Side-chain changes in an antibody Fv directed at mouse RNA-binding protein 12B-A

A surface rich in arginine and lysine is hard to bind, because each charge that loses water needs a polar partner in return. This site on mouse RNA-binding protein 12B-A (Rbm12b1) adds a complication, since acidic residues lie among the basic ones in the same loop. All structures and binding effects described here are computed, and none has been measured.

Target sequence: FYVHLKNLSLNTNKRDLRNLFRDTDLTNDQIKFVYKDERRTRYAFVMFKNQKDYNTALGLHKTVLQYRPVLIDPVSR

Starting Fv: VH: QVQLVQSGAEVKKPGASVKVSCKGSGYTFTDYYMHWVRQAPGQRLEWIGEINPYSGRTKYNQKFKGRVTLTVDISASTAYMELSSLRSEDTAVYYCARDEGYYDAFDIWGQGTLVTVSS VL: DVVMTQSPLSLPVTPGEPASISCRSSQSLVYSEGYTYLSWYLQKPGQSPQLLIYKVSNRDSGVPDRFSGSGSGTDFTLKISRVEAEDVGVYYCMQGTHWPYTFGQGTKVEIK

Here is the predicted structure of the unmutated complex.
């Protein structure tokens, strides 16, 4: 179960994302920031181990993190 | 209001160095890459490099072969470009430009700093 | 380096008429997962460049809807549906897909 995070602050770290998704069972190995040729982007992918956590994460769409509304989209299967 | 304000024009001799400043205001300075671009008289725009103001990481156009150094002072919301071993062909207007980072496009530009290299 | 080639280099226009500027790249500008980092800038006389279009076809905030971008791969176009006097200046395309980032040589738009 994957979500695509968009519009992240360049300052966002994995601890910030664990706190955003604090109602899920999320660990650092489930979070992958997207890089363009070693350059940090505003994108990340997060894998959830179950449907409940995945639905919880999608419900946080447009939550403000570090002054930016985080866009949370499903990854198609 | 988002602004980038650069230091004033400079006149240098060949072999000298120049350091141009770029102060950002009206936005979170560390949340946007800063780029430097130059334009020699009658020439196209030329990308020099970028810096991540949060981490200090840089990427340079290899054309400048270690002559350029990009730095930031986060507390002053200011980026710097230093170009060493100046030559007459380095005569140009130097711009700082903010990268929105979501689009890889330069949405805010400084006013430009003319650097003249002459003997 | 990716070479960006603009055509025409000079474009005299009559106010109220359309204008079209071509930009071609020596390599595909499609990055992984389909993103294309092609942007357009206007440098008015005596001013710094200003962003018009990002990611091929998206207008920056405050850019009039008479400006539109299109294209894919290596071939890109900026169109001005009805040129106005304030549109004069030099138009540049830029690619941000490959390092180093590179610009076209510019297209000077002027009123005839």
């Amino acid at each position: 179960f994957y979500v695509h995070l968009k519009n992240l602050s360049l300052n966002t770290n994995k601890r910030d994302l664990r706190n955003l998704f604090r109602d899920t069972d999320l660990t650092n190995d489930q979070i992958k920031f997207v890089y363009k040729d070693e350059r940090r982007t505003r994108y990340a992918f997060v894998m959830f181990k179950n449907q409940k956590d995945y639905n919880t994460a999608l419900g946080l769409h447009k939550t403000v993190l570090q002054y930016r509304p985080v866009l949370i989209d499903p990854v198609s299967r | 209001q988002v602004q980038l304000v650069q230091s004033g024009a400079e006149v240098k001799k060949p072999g000298a160095s120049v350091k141009v400043s770029c102060k950002g205001s009206g936005y979170t300075f560390t949340d946007y890459y800063m780029h430097w671009v130059r334009q020699a008289p009658g020439q196209r725009l030329e990308w020099i490099g970028e810096i991540n103001p949060y981490s200090g990481r840089t990427k340079y156009n290899q054309k400048f072969k270690g002559r350029v150094t990009l730095t930031v002072d986060i507390s002053a919301s200011t980026a710097y470009m230093e170009l060493s071993s100046l030559r007459s062909e380095d005569t140009a207007v130097y711009y700082c430009a903010r990268d929105e980072g979501y689009y890889d496009a330069f949405d805010i530009w400084g006013q430009g700093t003319l650097v003249t290299v002459s003997s | 380096d990716v070479v960006m080639t603009q055509s025409p280099l000079s474009l005299p226009v009559t106010p109220g008429e359309p204008a079209s500027i071509s930009c071609r790249s020596s390599q595909s500008l499609v990055y992984s997962e389909g993103y294309t980092y092609l942007s357009w800038y206007l440098q008015k006389p005596g001013q710094s460049p200003q962003l018009l279009i990002y990611k091929v076809s998206n207008r920056d905030s405050g850019v009039p809807d008479r400006f539109s971008g299109s294209g894919s791969g290596t071939d890109f176009t900026l169109k001005i549906s009805r040129v106005e006097a304030e549109d004069v200046g030099v138009y540049y395309c830029m690619q941000g897909t490959h390092w180093p980032y590179t610009f076209g040589q510019g297209t000077k738009v002027e009123i005839k």

HC and LC mark the binder's heavy and light chains, and numbering runs sequentially along each chain. In the starting model, HC Glu50, Asp99 and Asp104 form salt bridges with target Arg39, and HC Asp104 also reaches target Lys36. HC Asp31 pairs with target Arg42 and Arg68. Each mutant is made from, and compared with, the best design so far, called the incumbent.

Given aspartate in place of HC Arg57 and serine in place of HC Tyr103, the Fv is predicted to bind about as well as before. Neither position, in CDR-H2 and CDR-H3 respectively, holds a steady contact with the target before or after, which may explain the tolerance. The starting Fv remains the incumbent.

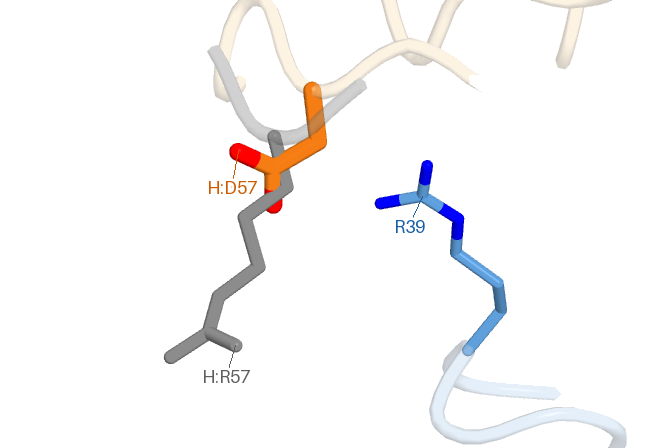
Aspartate (orange) in place of HC Arg57 (gray), with target Arg39 (blue). In every panel, a dashed line is a polar contact in that particular model; the text counts only contacts that most of the models share.

In silico, aspartate in place of HC Arg57 with phenylalanine in place of HC Tyr103 should raise affinity slightly. Again neither position engages the target, so the contacts do not explain the gain. The previous mutant differs only in having serine at HC 103, which suggests a mild preference for phenylalanine. Both changes are carried forward.

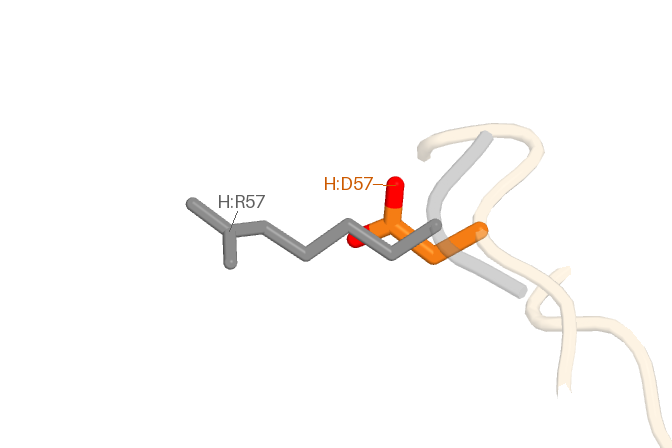
Aspartate in place of HC Arg57, with no target residue near enough to draw.

With glycine in place of HC Phe103, the complex is expected to be far less stable. The phenylalanine has no lasting contact to lose, yet the mutant cannot be placed reliably on the target. Since serine appears tolerated, loss of the ring is an unlikely sole cause, and glycine may instead make CDR-H3 too flexible. The incumbent stands.

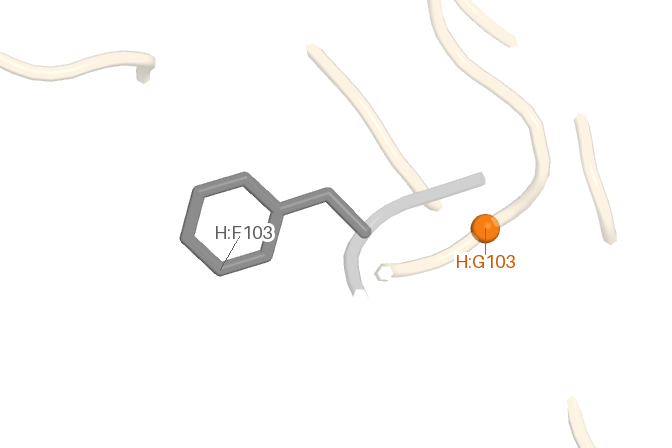
Glycine in place of HC Phe103, with the old binder laid onto the new pose and no target residue near enough to draw.

If the Fv receives tyrosine in place of HC Phe103 and glutamate in place of HC Asp104, it is predicted to bind worse. In the incumbent, HC Asp104 in CDR-H3 forms a salt bridge with target Arg39, whereas the mutant's orientation is too uncertain to assign contacts. Glutamate keeps the charge but sets it one methylene farther out, which may fit poorly, although the tyrosine could also contribute. Neither change is kept.

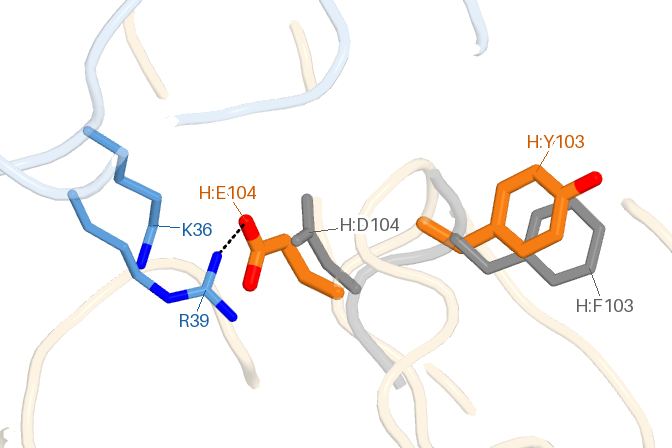
Glutamate in place of HC Asp104 and tyrosine in place of HC Phe103, with target Lys36 and Arg39.

By computation, tyrosine in place of HC Phe103 with asparagine in place of HC Asp104 should lower affinity greatly. No dependable binding geometry emerges here either. This mutant differs from the preceding one only at HC 104, so asparagine fares worse than glutamate, perhaps because a small neutral amide forfeits the salt bridge to target Arg39 and offers little packing in exchange. The incumbent is retained.

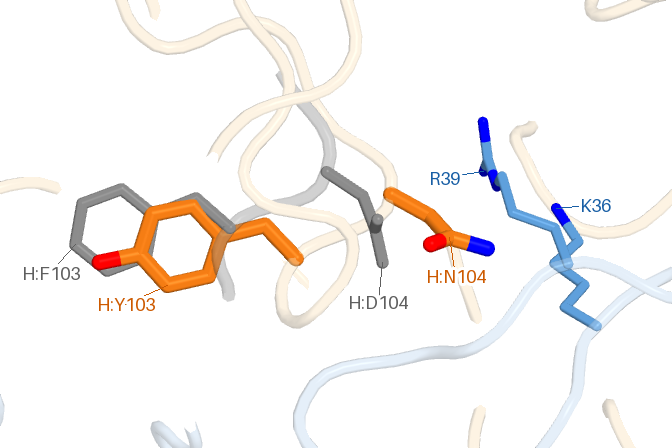
Asparagine in place of HC Asp104 and tyrosine in place of HC Phe103, with target Lys36 and Arg39.

Assuming the Fv acquires tryptophan in place of HC Asp57 and aspartate in place of LC Gly34, the modelled complex is more stable. Where HC Asp57 has no steady partner, the indole lies against target Glu38 and Arg39. A broad, neutral ring can cover these oppositely charged neighbours without repelling either. LC 34, in CDR-L1, has no persistent contact in either form. Elsewhere, HC Tyr102 trades a backbone hydrogen bond to target Tyr43 for packing against target Arg42. The contacts point to the tryptophan, but this mutant cannot separate the two changes. Both enter the incumbent.

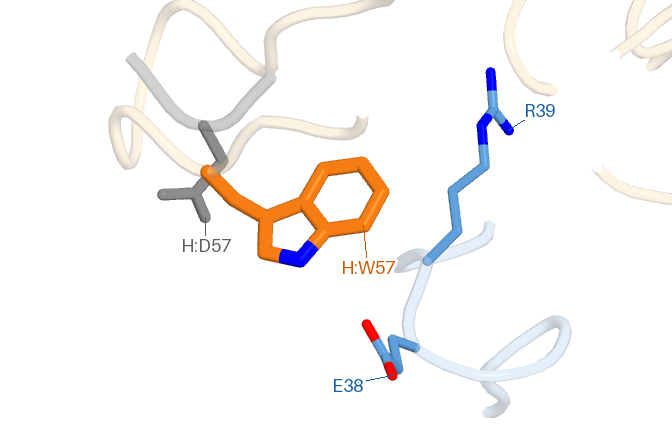
Tryptophan in place of HC Asp57, with target Glu38 and Arg39.

Given tyrosine in place of HC Asp104, the Fv is expected to bind slightly worse. Salt bridges to target Lys36 and Arg39 give way to ring packing against the same residues. HC Glu100 loses its links to target Arg42 and Arg68, while new hydrogen bonds reach target Asn7, Tyr35 and Lys36. Aromatic rings associate well with cationic side chains, so tyrosine may recover much of what the charge supplies, in a way asparagine cannot. The aspartate stays.

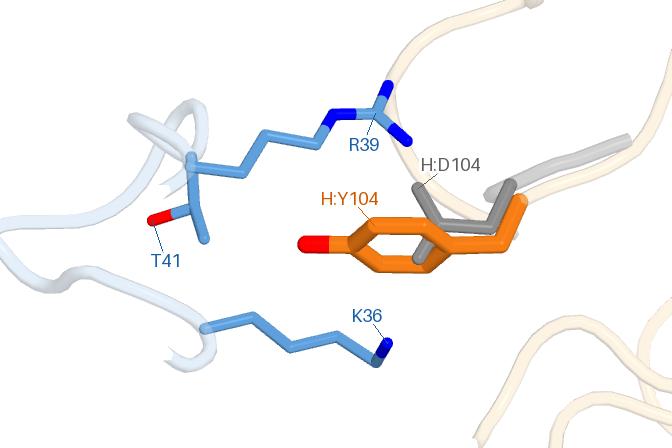
Tyrosine in place of HC Asp104, with target Lys36, Arg39 and Thr41.

In silico, aspartate in place of HC Trp57, tyrosine in place of HC Phe103 and glycine in place of LC Asp34 should together lower affinity. HC 57 no longer covers target Glu38 and Arg39, and the other two positions remain without steady contacts. HC Tyr102 regains its backbone hydrogen bond to target Tyr43. Loss of the indole is a plausible cause, though not an isolated one, and the incumbent is unchanged.

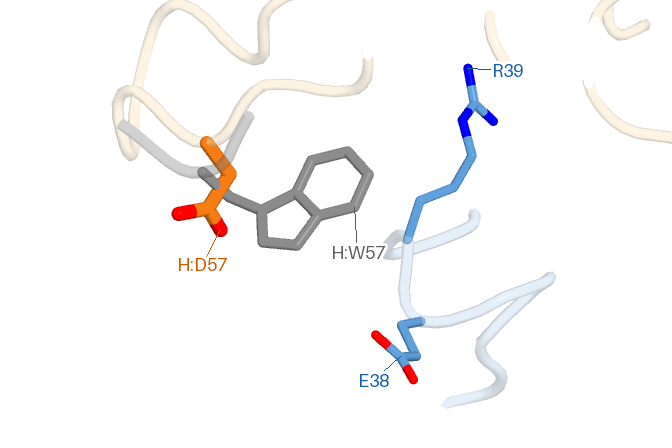
Aspartate in place of HC Trp57, with target Glu38 and Arg39.

With tyrosine in place of HC Trp57, aspartate in place of LC Glu33 and tyrosine in place of LC Trp99, the complex is predicted to be less stable. HC Tyr57 still meets target Glu38 and Arg39, but the smaller ring at LC 99, in CDR-L3, keeps target Asp37 and loses Arg39. LC 33, in CDR-L1, has no regular partner either way. CDR-H3 contacts also shift, with HC Glu100 releasing target Arg42 and Arg68, and new hydrogen bonds elsewhere apparently do not compensate. None of the changes is kept.

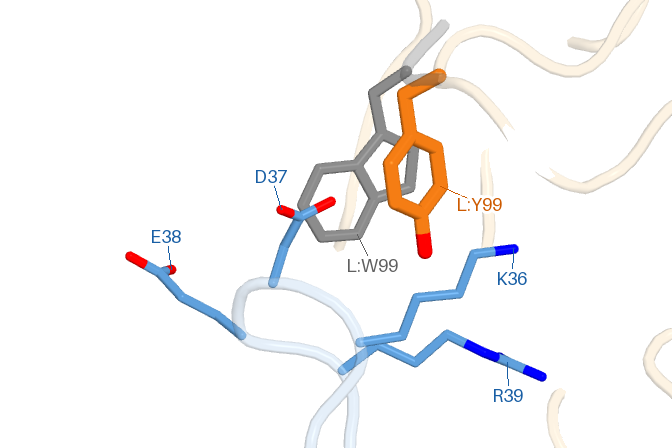
Tyrosine in place of LC Trp99, with target Lys36, Asp37, Glu38 and Arg39.

If the Fv receives only tyrosine in place of HC Trp57, it is predicted to bind slightly worse. The ring still rests on target Glu38 and Arg39, but, among other shifts, HC Asp104 loses its salt bridge to target Lys36 and LC Trp99 leaves target Asp37. This isolates a modest preference for tryptophan, whose larger face may seat the target loop better. HC Trp57 is retained.

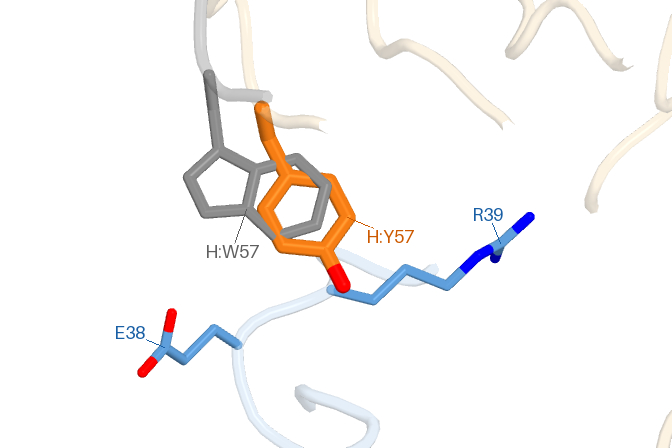
Tyrosine in place of HC Trp57, with target Glu38 and Arg39.

By computation, serine in place of HC Tyr54 should raise affinity slightly. The tyrosine, in CDR-H2, lies against target Asn11, whereas serine only grazes target Leu10 and Asn11. A small polar residue may be easier to accommodate beside this loop, but the contacts offer no clear reason for the gain. This mutant becomes the incumbent.

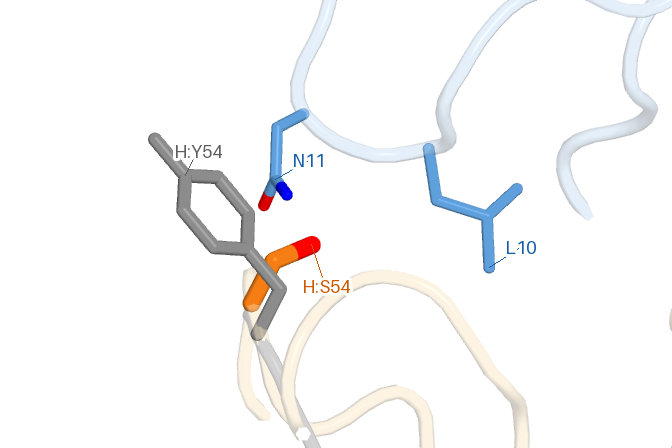
Serine in place of HC Tyr54, with target Leu10 and Asn11.

Assuming the Fv acquires phenylalanine in place of LC Asp60, the modelled complex is about as stable as before. This CDR-L2 position does not engage the target with either side chain. HC Tyr102 loses its packing against target Arg42 at no evident cost. The change is not adopted.

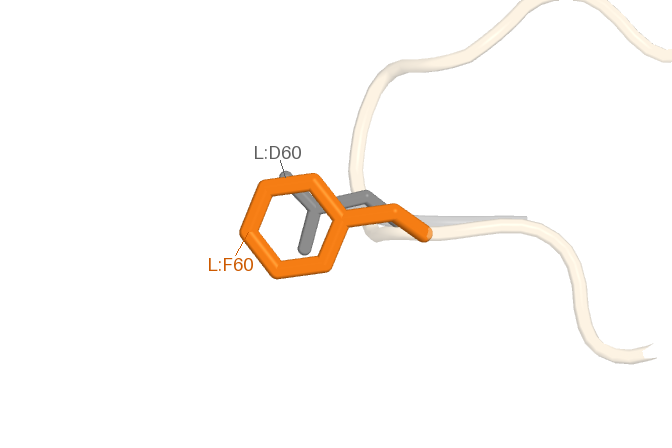
Phenylalanine in place of LC Asp60, with no target residue near enough to draw.

Given tyrosine in place of HC Thr30, the Fv is expected to bind much as it did. In CDR-H1, a hydrogen bond to target Asn11 becomes packing against that residue, while HC Tyr102 gains a hydrogen bond to target Asn7 and HC Asp104 settles against target Lys36. The exchange appears roughly even, and the incumbent stands.

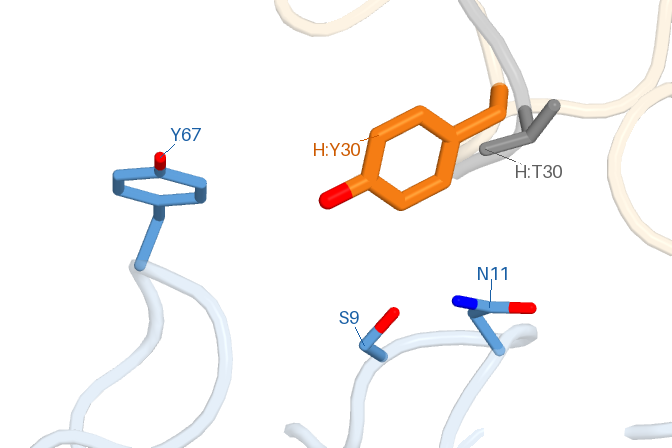
Tyrosine in place of HC Thr30, with target Ser9, Asn11 and Tyr67.

In silico, aspartate in place of LC Glu33 with tyrosine in place of LC Trp99 should leave affinity essentially unaltered. LC 33 again has no steady contact, and LC Tyr99 only brushes target Asp37 and Arg39, against which the tryptophan packs. The same pair accompanies a predicted loss when combined with HC Tyr57, so HC Trp57 may make the LC indole dispensable, although the backgrounds also differ at HC 54. Neither change is kept.

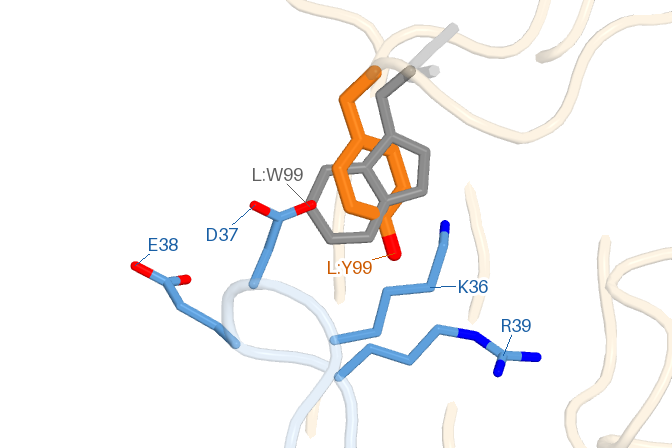
Tyrosine in place of LC Trp99, with target Lys36, Asp37, Glu38 and Arg39.

The best design overall carries serine in place of HC Tyr54, tryptophan in place of HC Arg57, phenylalanine in place of HC Tyr103 and aspartate in place of LC Gly34. It is predicted to bind far better than the starting Fv, and its interface is modelled with moderate confidence.

Final Fv: VH: QVQLVQSGAEVKKPGASVKVSCKGSGYTFTDYYMHWVRQAPGQRLEWIGEINPSSGWTKYNQKFKGRVTLTVDISASTAYMELSSLRSEDTAVYYCARDEGYFDAFDIWGQGTLVTVSS VL: DVVMTQSPLSLPVTPGEPASISCRSSQSLVYSEDYTYLSWYLQKPGQSPQLLIYKVSNRDSGVPDRFSGSGSGTDFTLKISRVEAEDVGVYYCMQGTHWPYTFGQGTKVEIK

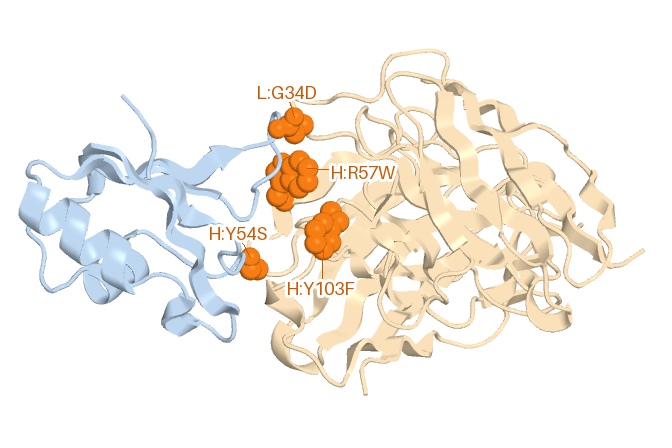
The whole final complex, with the target pale blue, the binder pale orange and the side chains that differ from the start as orange spheres.

The predictions favour a binder that meets this target's basic side chains with carboxylates and flanks them with aromatic rings. Target Arg39 is central, paired with HC Glu50, Asp99 and Asp104 and covered by HC Tyr33, HC Trp57 and LC Trp99. Target Lys36 is held by HC Asp104, LC Tyr31, LC Tyr37 and the backbone of LC Gly96, while HC Asp31 and Glu100 engage target Arg42 and Arg68. Most of these positions are never varied, so their importance rests on modelled contacts alone.

Among those varied, the predictions favour a large aromatic at HC 57, preferably tryptophan, and aspartate at HC 104, where tyrosine costs only a little. They lean mildly toward serine at HC 54 and phenylalanine at HC 103. LC Asp34 has no separately shown benefit, and HC 30 and LC 60 tolerate the aromatics tried. They disfavour glycine at HC 103, glutamate or especially asparagine at HC 104 (each tried only alongside HC Tyr103), and the combination of smaller rings at HC 57 and LC 99 with LC Asp33.